Computational notebook: a 63-residue minibinder against a conifer dirigent protein

The surface covered here is a patch of a dirigent protein from Pinidae, the conifers. Dirigent proteins are known for steering the coupling of plant phenolic radicals. The patch joins the faces and edges of several strands to nearby loops. Its strands offer greasy side chains, while its loops carry lysines, a histidine and polar groups. Everything below, structures and outcomes alike, is a plausible but untested prediction computed from a structural model.

Target sequence: MAAQKSINLSPLAVIVLLMAGTHLHHHAVGMEMKKTQIEFYMHDVVKALKNATTAVKVTDGPPGFGMIRVIDDSLTEGPQHNSKELGRARGMYVQDSLSGVNLLLVFTVIFQAGEHNGSTLSLQGQDDTNDKQREVSIVGGTGHFRHATGHAILETQLTMGANVILRFNVTVLH
Starting binder sequence: LKIDDVKIEVFIDDDGNEIYRFYHDGRSAELRIDPGGHSYFDAENDEDVELFKDIALEVIDER

Co-folded model of the target and the binder:
Amino acid sequence: MAAQKSINLSPLAVIVLLMAGTHLHHHAVGMEMKKTQIEFYMHDVVKALKNATTAVKVTDGPPGFGMIRVIDDSLTEGPQHNSKELGRARGMYVQDSLSGVNLLLVFTVIFQAGEHNGSTLSLQGQDDTNDKQREVSIVGGTGHFRHATGHAILETQLTMGANVILRFNVTVLH
Amino acid sequence: LKIDDVKIEVFIDDDGNEIYRFYHDGRSAELRIDPGGHSYFDAENDEDVELFKDIALEVIDER
Repeated sequence: MAAQKSINLSPLAVIVLLMAGTHLHHHAVGMEMKKTQIEFYMHDVVKALKNATTAVKVTDGPPGFGMIRVIDDSLTEGPQHNSKELGRARGMYVQDSLSGVNLLLVFTVIFQAGEHNGSTLSLQGQDDTNDKQREVSIVGGTGHFRHATGHAILETQLTMGANVILRFNVTVLH
Repeated sequence: LKIDDVKIEVFIDDDGNEIYRFYHDGRSAELRIDPGGHSYFDAENDEDVELFKDIALEVIDER
């Protein structure tokens, strides 16, 4: 068919094309991501007085390149020890830089209380402990956070010898 | 233990650190905030760390 400058489209065909375009646009928009902001404090306890440690070194020798700790760290609403527990961070961290202060973080945030109870987020990224703020990726989730992406900003709230309290600000798209 | 129950000394040391010293019933602990903003909390023993750590956290939150 030869191309026509004024293409002979009926008014109905124009309406169908506009509706199809609107339907495709609404379909794409209808898949919009929900954005959720979550704050919690993670308590990494390498040396414990009254409670068992929450982080155990599974590699031989002193801390340094190649050190691995397995963690089951408490997550709380506030930084204080009597703050409401929201869940656990379970996984590991690895000292994986030759130049000294980076940790690869690989763990699952498991919510056990609060509005996200029963859901999880999977986190992975590099923690350069020289930085005030560090960023890691949200690489997935379960339950309410199925298909999650996003990021977490973490700061060391307090260092107490080998123990730390970390503040997390998590942005989840799901 | 509450922050109102504790004597707190505050000063800047020679290296530019903000120093908070906490005292209660002959026990003490120290919060040091370095010029980079990193916070370190320490005491003579683990019992004193536990006694004062929530007060140190409250000080950090109020800054």

On the target, L158, M160 and I165 form the nonpolar part of the site, with P79, Q80 and H81 beside them. K47, L49 and K50 lie in one loop, and N130 to K132 in another. The binder meets this surface with a strand and a helix. In the strand, binder S39 and F41 share backbone hydrogen bonds with target T159, Y40 rests on T159, and F41 covers L158 and M160. In the helix, D46 forms a salt bridge with K47, E47 touches L49, K53 lies against H81 and M160, D54 hydrogen-bonds to H81, and L57 fills in against P79, L158 and I165. This is the first working design.

The first variant carries L57A, in the binder's helix. It is predicted to be deleterious, and the working design stays unchanged. Leucine touches P79, L158 and I165; the model finds no dependable placement for the alanine. The likely reason is size: the small side chain offers little nonpolar surface to this greasy part of the target.

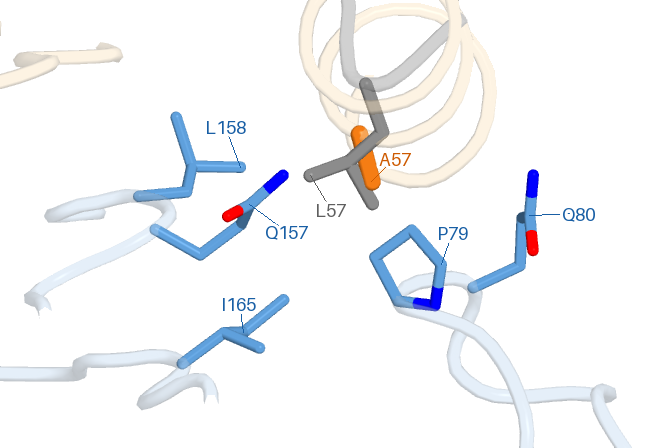
Close-up of L57A, with the old side chain in gray, the new one in orange and target residues P79, Q80, Q157, L158 and I165 in blue. Throughout, dashed lines are the polar contacts of just the one model drawn; the discussion ignores those that don't recur across predictions.

The next variant combines G36Q, in a loop before the strand, with D46N and E47L at the start of the helix. Together they are predicted to be neutral, and none is kept. N46 gives up the salt bridge with K47 but hydrogen-bonds to the backbone of L49. Q36 and L47 make no steady contact, and K53 loses its touch on H81. The new hydrogen bond may offset the lost charge pairing, though the three substitutions cannot be separated.

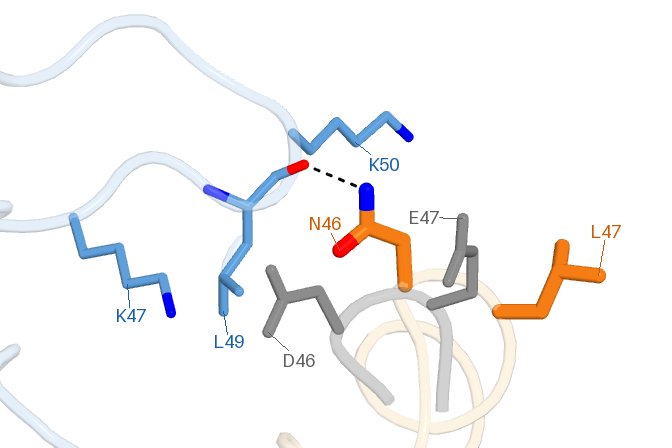
Close-up of D46N and E47L beside target residues K47, L49 and K50.

Here F41M in the strand joins D54N and L57V in the helix. Predicted affinity falls, and the working design stands. F41 had covered L158 and M160, D54 had bonded to H81, and L57 had filled the greasy corner; none of the three replacements settles into a reliable position. Losing the negative charge of D54 near H81 may contribute, but the result belongs to the trio.

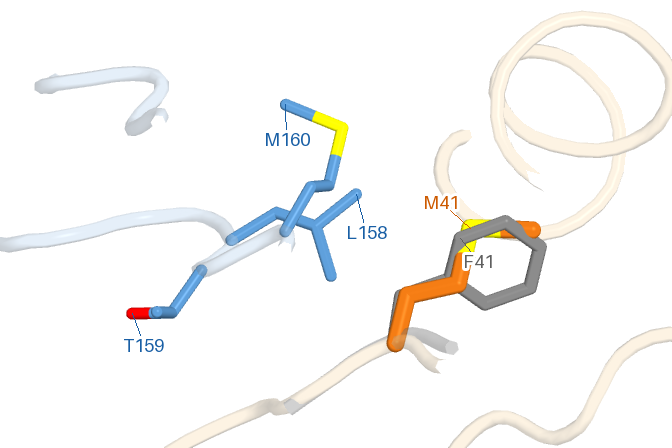
Close-up of F41M beside target residues L158, T159 and M160.

F41I changes the same strand position on its own. The modelled interaction gets much stronger, and I41 enters the working design. Isoleucine keeps both the contacts with L158 and M160 and the backbone hydrogen bonds with T159. Binder V49 now reaches M160 as well, while K53 drops its contact with H81. A compact aliphatic side chain probably suits this nonpolar patch better than the bulkier aromatic ring.

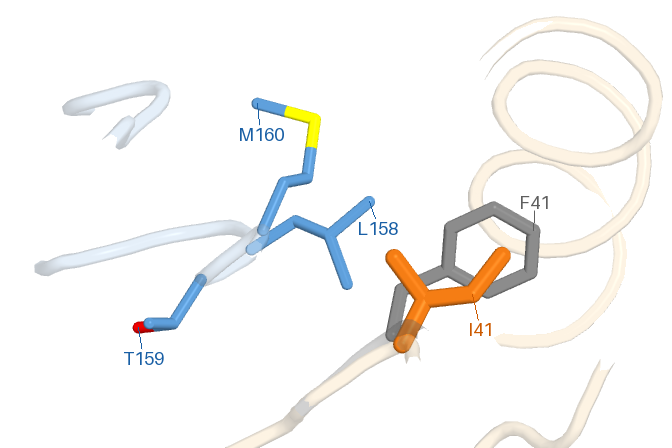
Close-up of F41I beside target residues L158, T159 and M160.

This variant brings together Y40Q in the strand and D54T and L57R in the helix. It is predicted to be strongly damaging, so the working design is retained. Y40 had rested on T159, D54 had bonded to H81, and L57 had covered P79, L158 and I165. None of the new side chains finds a trustworthy placement. A charged arginine in a greasy corner is a likely problem, but this combination does not isolate it.

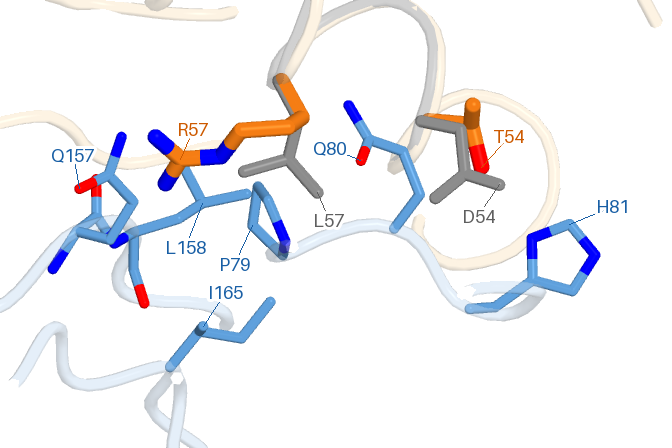
Close-up of L57R and D54T, laid onto the earlier design's pose, with target residues P79, Q80, H81, Q157, L158 and I165.

D46Y replaces an acidic side chain near the start of the helix with an aromatic one. It is predicted to be tolerated, with no real change, and is not carried forward. The salt bridge with K47 disappears, but Y46 keeps L49, adds M160 and hydrogen-bonds to N163. The new contacts plausibly make up for the lost charge pairing.

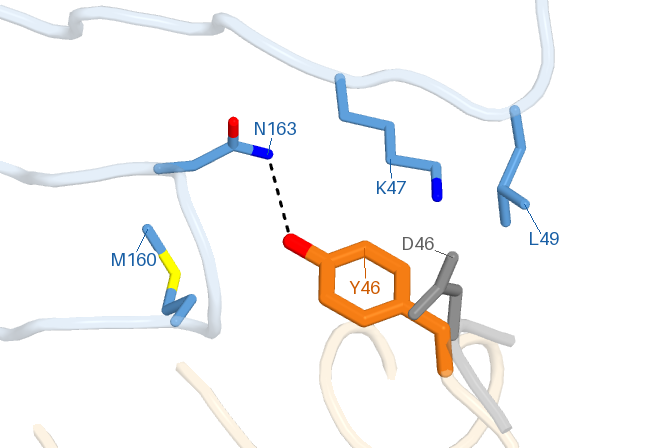
Close-up of D46Y beside target residues K47, L49, M160 and N163.

E47D and K53M both fall in the helix. The pair is predicted to be advantageous, and both substitutions join the working design. E47 had only a marginal contact with L49, and D47 has no steady one. M53 stays on M160, where an uncharged, flexible side chain probably fits better than lysine. Binder E50 also gains a hydrogen bond to the backbone of target K50. The two changes are not tested apart.

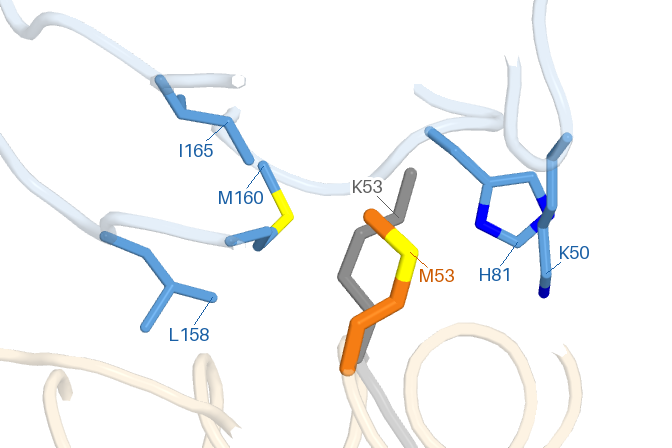
Close-up of K53M with target residues K50, H81, L158, M160 and I165.

L57R now appears alone. Predicted affinity falls sharply, and leucine remains. The contacts with P79, L158 and I165 give way to a side chain the model cannot place with confidence. With no other substitution present, the loss belongs to the arginine, most likely because its charge is poorly matched to nonpolar neighbours.

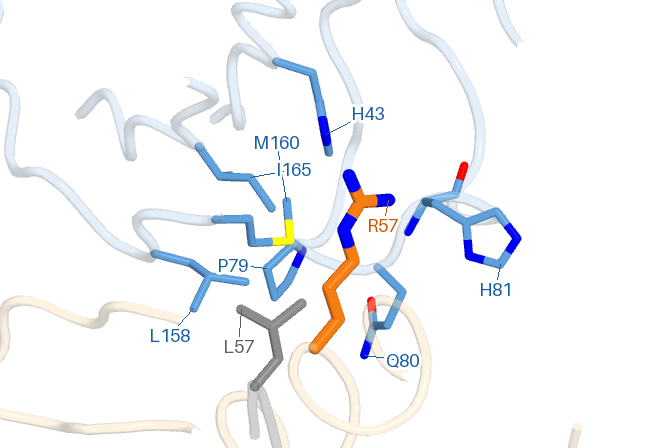
Close-up of L57R with target residues H43, P79, Q80, H81, L158, M160 and I165.

This variant pairs S39A in the strand with E50L in the helix. There is a predicted gain, and both are carried forward. A39 keeps the backbone hydrogen bonds with T159, which do not depend on the serine side chain. L50 still touches L49 and K50, although the glutamate's hydrogen bond to the K50 backbone is gone. Leucine's nonpolar match to L49 may outweigh that bond, but the effect is shared between two substitutions.

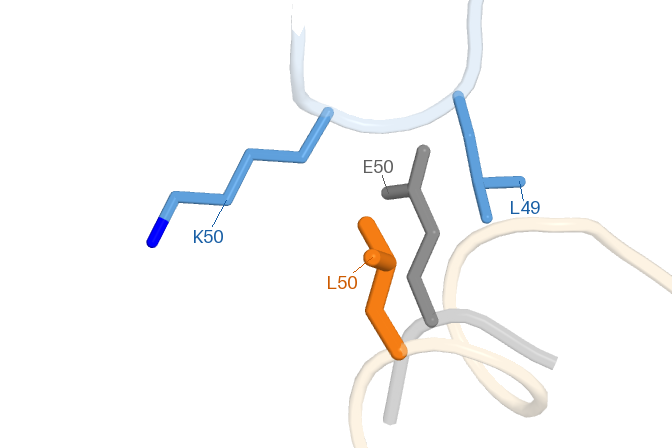
Close-up of E50L beside target residues L49 and K50.

D54N and A56Y sit close together in the helix. They are predicted to be highly deleterious as a pair, and the working design does not change. D54 had touched Q80 and hydrogen-bonded to H81, while A56 had only grazed L158. Neither replacement settles reliably. The bulk of tyrosine and the lost charge of aspartate are both possible causes, and the pair does not tell them apart.

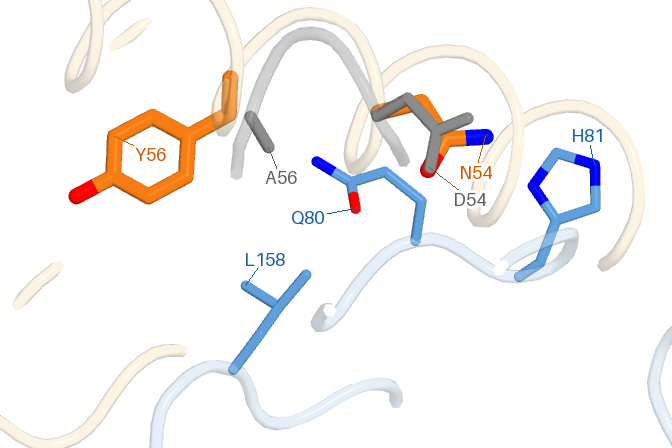
Close-up of D54N and A56Y, laid onto the earlier design's pose, with target residues Q80, H81 and L158.

G36K lies in the loop, H38M in the strand and D61A near the end of the helix. The modelled interaction gets stronger, and all three are adopted. K36 hydrogen-bonds to the backbone of N130, where glycine had scarcely met K132. M38 gives up the histidine's hydrogen bonds to the backbones of T129 and N130 and lies on K132 and T156 instead. Position 61 has no steady target contact before or after. The lysine's new polar contact may help, but the gain is shared.

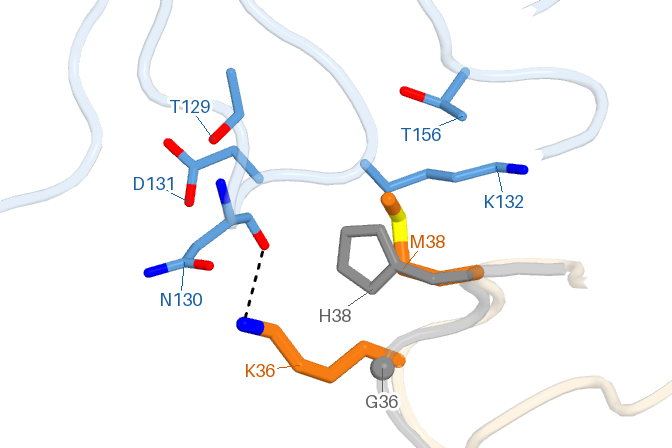
Close-up of H38M and G36K with target residues T129, N130, D131, K132 and T156.

K2H is in a loop far down the chain from the interface, A43V in the strand and V49A in the helix. Predicted affinity rises, and all three enter the working design. H2 makes no steady contact, as K2 did not. V43 now covers M160, and the smaller A49 keeps M160 while adding L49. Elsewhere D46 regains its salt bridge with K47, D47 meets K50, L50 reaches N51, and M53 leaves H81. Added nonpolar cover on M160 is a reasonable partial explanation.

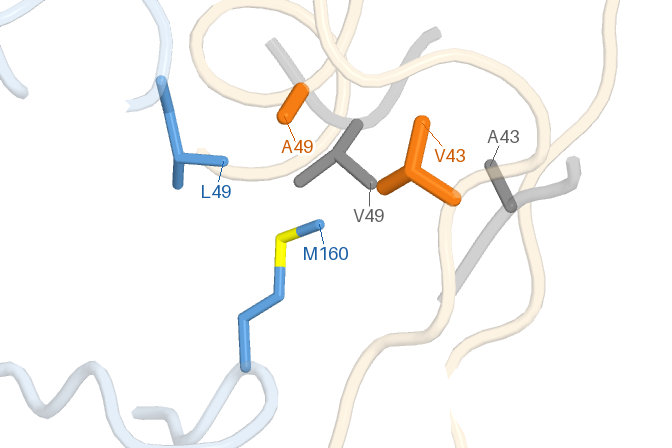
Close-up of V49A and A43V beside target residues L49 and M160.

K36Y, I41V and D46N come together from the loop, strand and helix. The combination is predicted to be severely damaging, and none is kept. Y36 loses the hydrogen bond to N130 and barely meets K132. V41 retains every listed contact of I41. N46 loses both the salt bridge with K47 and the contact with L49, while binder N45 gains contacts around A48, L49 and K50. Lost lysine and aspartate interactions may matter, but the contacts do not fully explain so large a drop.

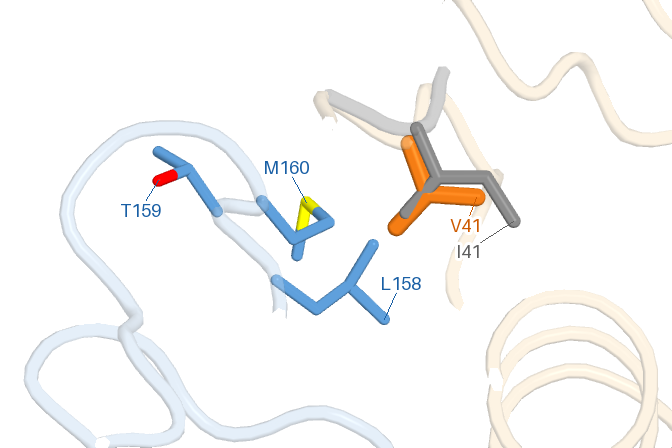
Close-up of I41V beside target residues L158, T159 and M160.

V43W in the strand accompanies D47K in the helix. The modelled interaction gets weaker, and both are left out. W43 touches L49 as well as M160, yet D46 loses K47 and L49, and A49 loses M160. K47 of the binder no longer meets target K50, perhaps because like charges repel. Which substitution does more harm is not resolved.

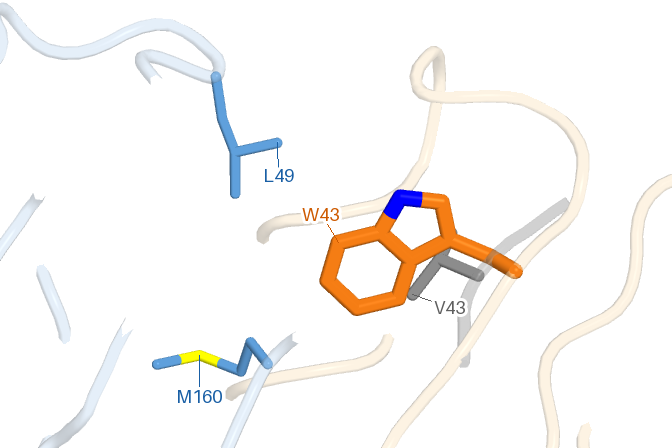
Close-up of V43W beside target residues L49 and M160.

M38P in the strand is joined by L57Y in the helix. A large predicted loss follows, and the working design holds. M38 had covered K132 and T156, and L57 had met P79 and L158; the model places neither replacement confidently. Tyrosine's larger, more polar side chain may suit the greasy corner poorly, but proline's share is unknown.

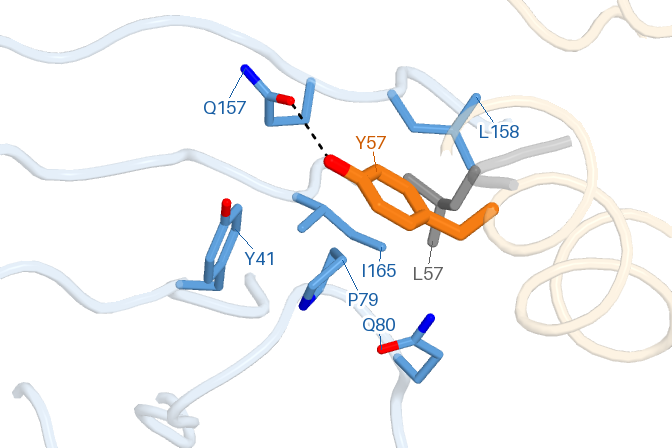
Close-up of L57Y with target residues Y41, P79, Q80, Q157, L158 and I165.

A39P in the strand is combined with D46E in the helix. Together they are predicted to be deleterious, and neither is carried forward. P39 keeps its backbone hydrogen bonding with T159 and adds Q157 and L158, and Y40, I41 and V43 gain contacts with G161. However, I41 leaves M160, D47 leaves K50, A49 leaves L49, and E46 keeps L49 without the salt bridge to K47. Weaker nonpolar cover on M160 may contribute, but the cause stays uncertain.

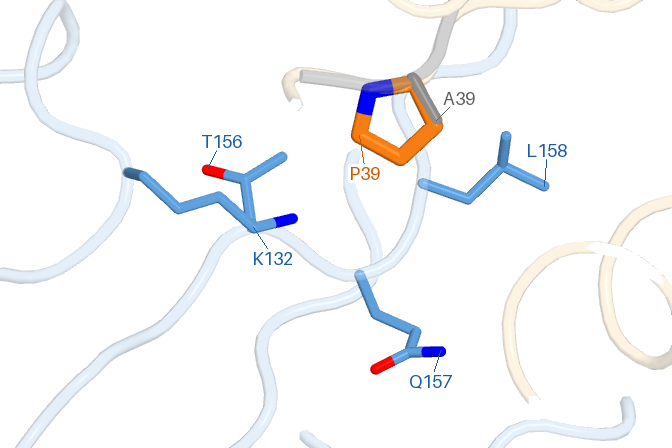
Close-up of A39P beside target residues K132, T156, Q157 and L158.

The overall best is therefore the working design completed by K2H, A43V and V49A, with a much stronger predicted interaction than the starting binder.

Final binder sequence: LHIDDVKIEVFIDDDGNEIYRFYHDGRSAELRIDPKGMAYIDVENDDDALLFMDIALEVIAER

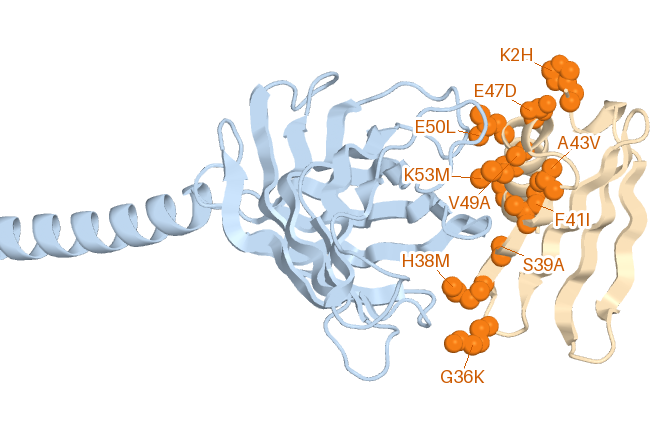
The whole final complex, with the target pale blue, the binder pale orange and the side chains that differ from the start shown as orange spheres.

The predictions favor a binder that gives this target a greasy centre with selected polar contacts around it. Position 57 is the clearest anchor: leucine suits P79 and L158, alanine alone is worse, and arginine alone is much worse. At 41, isoleucine is strongly favored over phenylalanine against L158 and M160; methionine and valine appear only in losing combinations, so their own effects are unsettled. Valine at 43, alanine at 49 and methionine at 53 add nonpolar cover on M160, while leucine at 50 serves L49 and the neighbouring lysine, though each arrived alongside other changes. Position 39 mainly supplies backbone hydrogen bonds to T159, and alanine is enough there.

Around that centre, lysine at 36 reaches the N130 backbone, and methionine at 38 covers K132 and T156. Aspartate at 54 is worth keeping beside H81, since every variant that replaces it does worse, though always with other substitutions. Aspartate at 46 can pair with K47, but tyrosine does about as well in an earlier design, so that salt bridge looks useful rather than essential. What to avoid most clearly is charge or lost bulk at 57; a positive charge at 47, facing target K50, is a more tentative warning.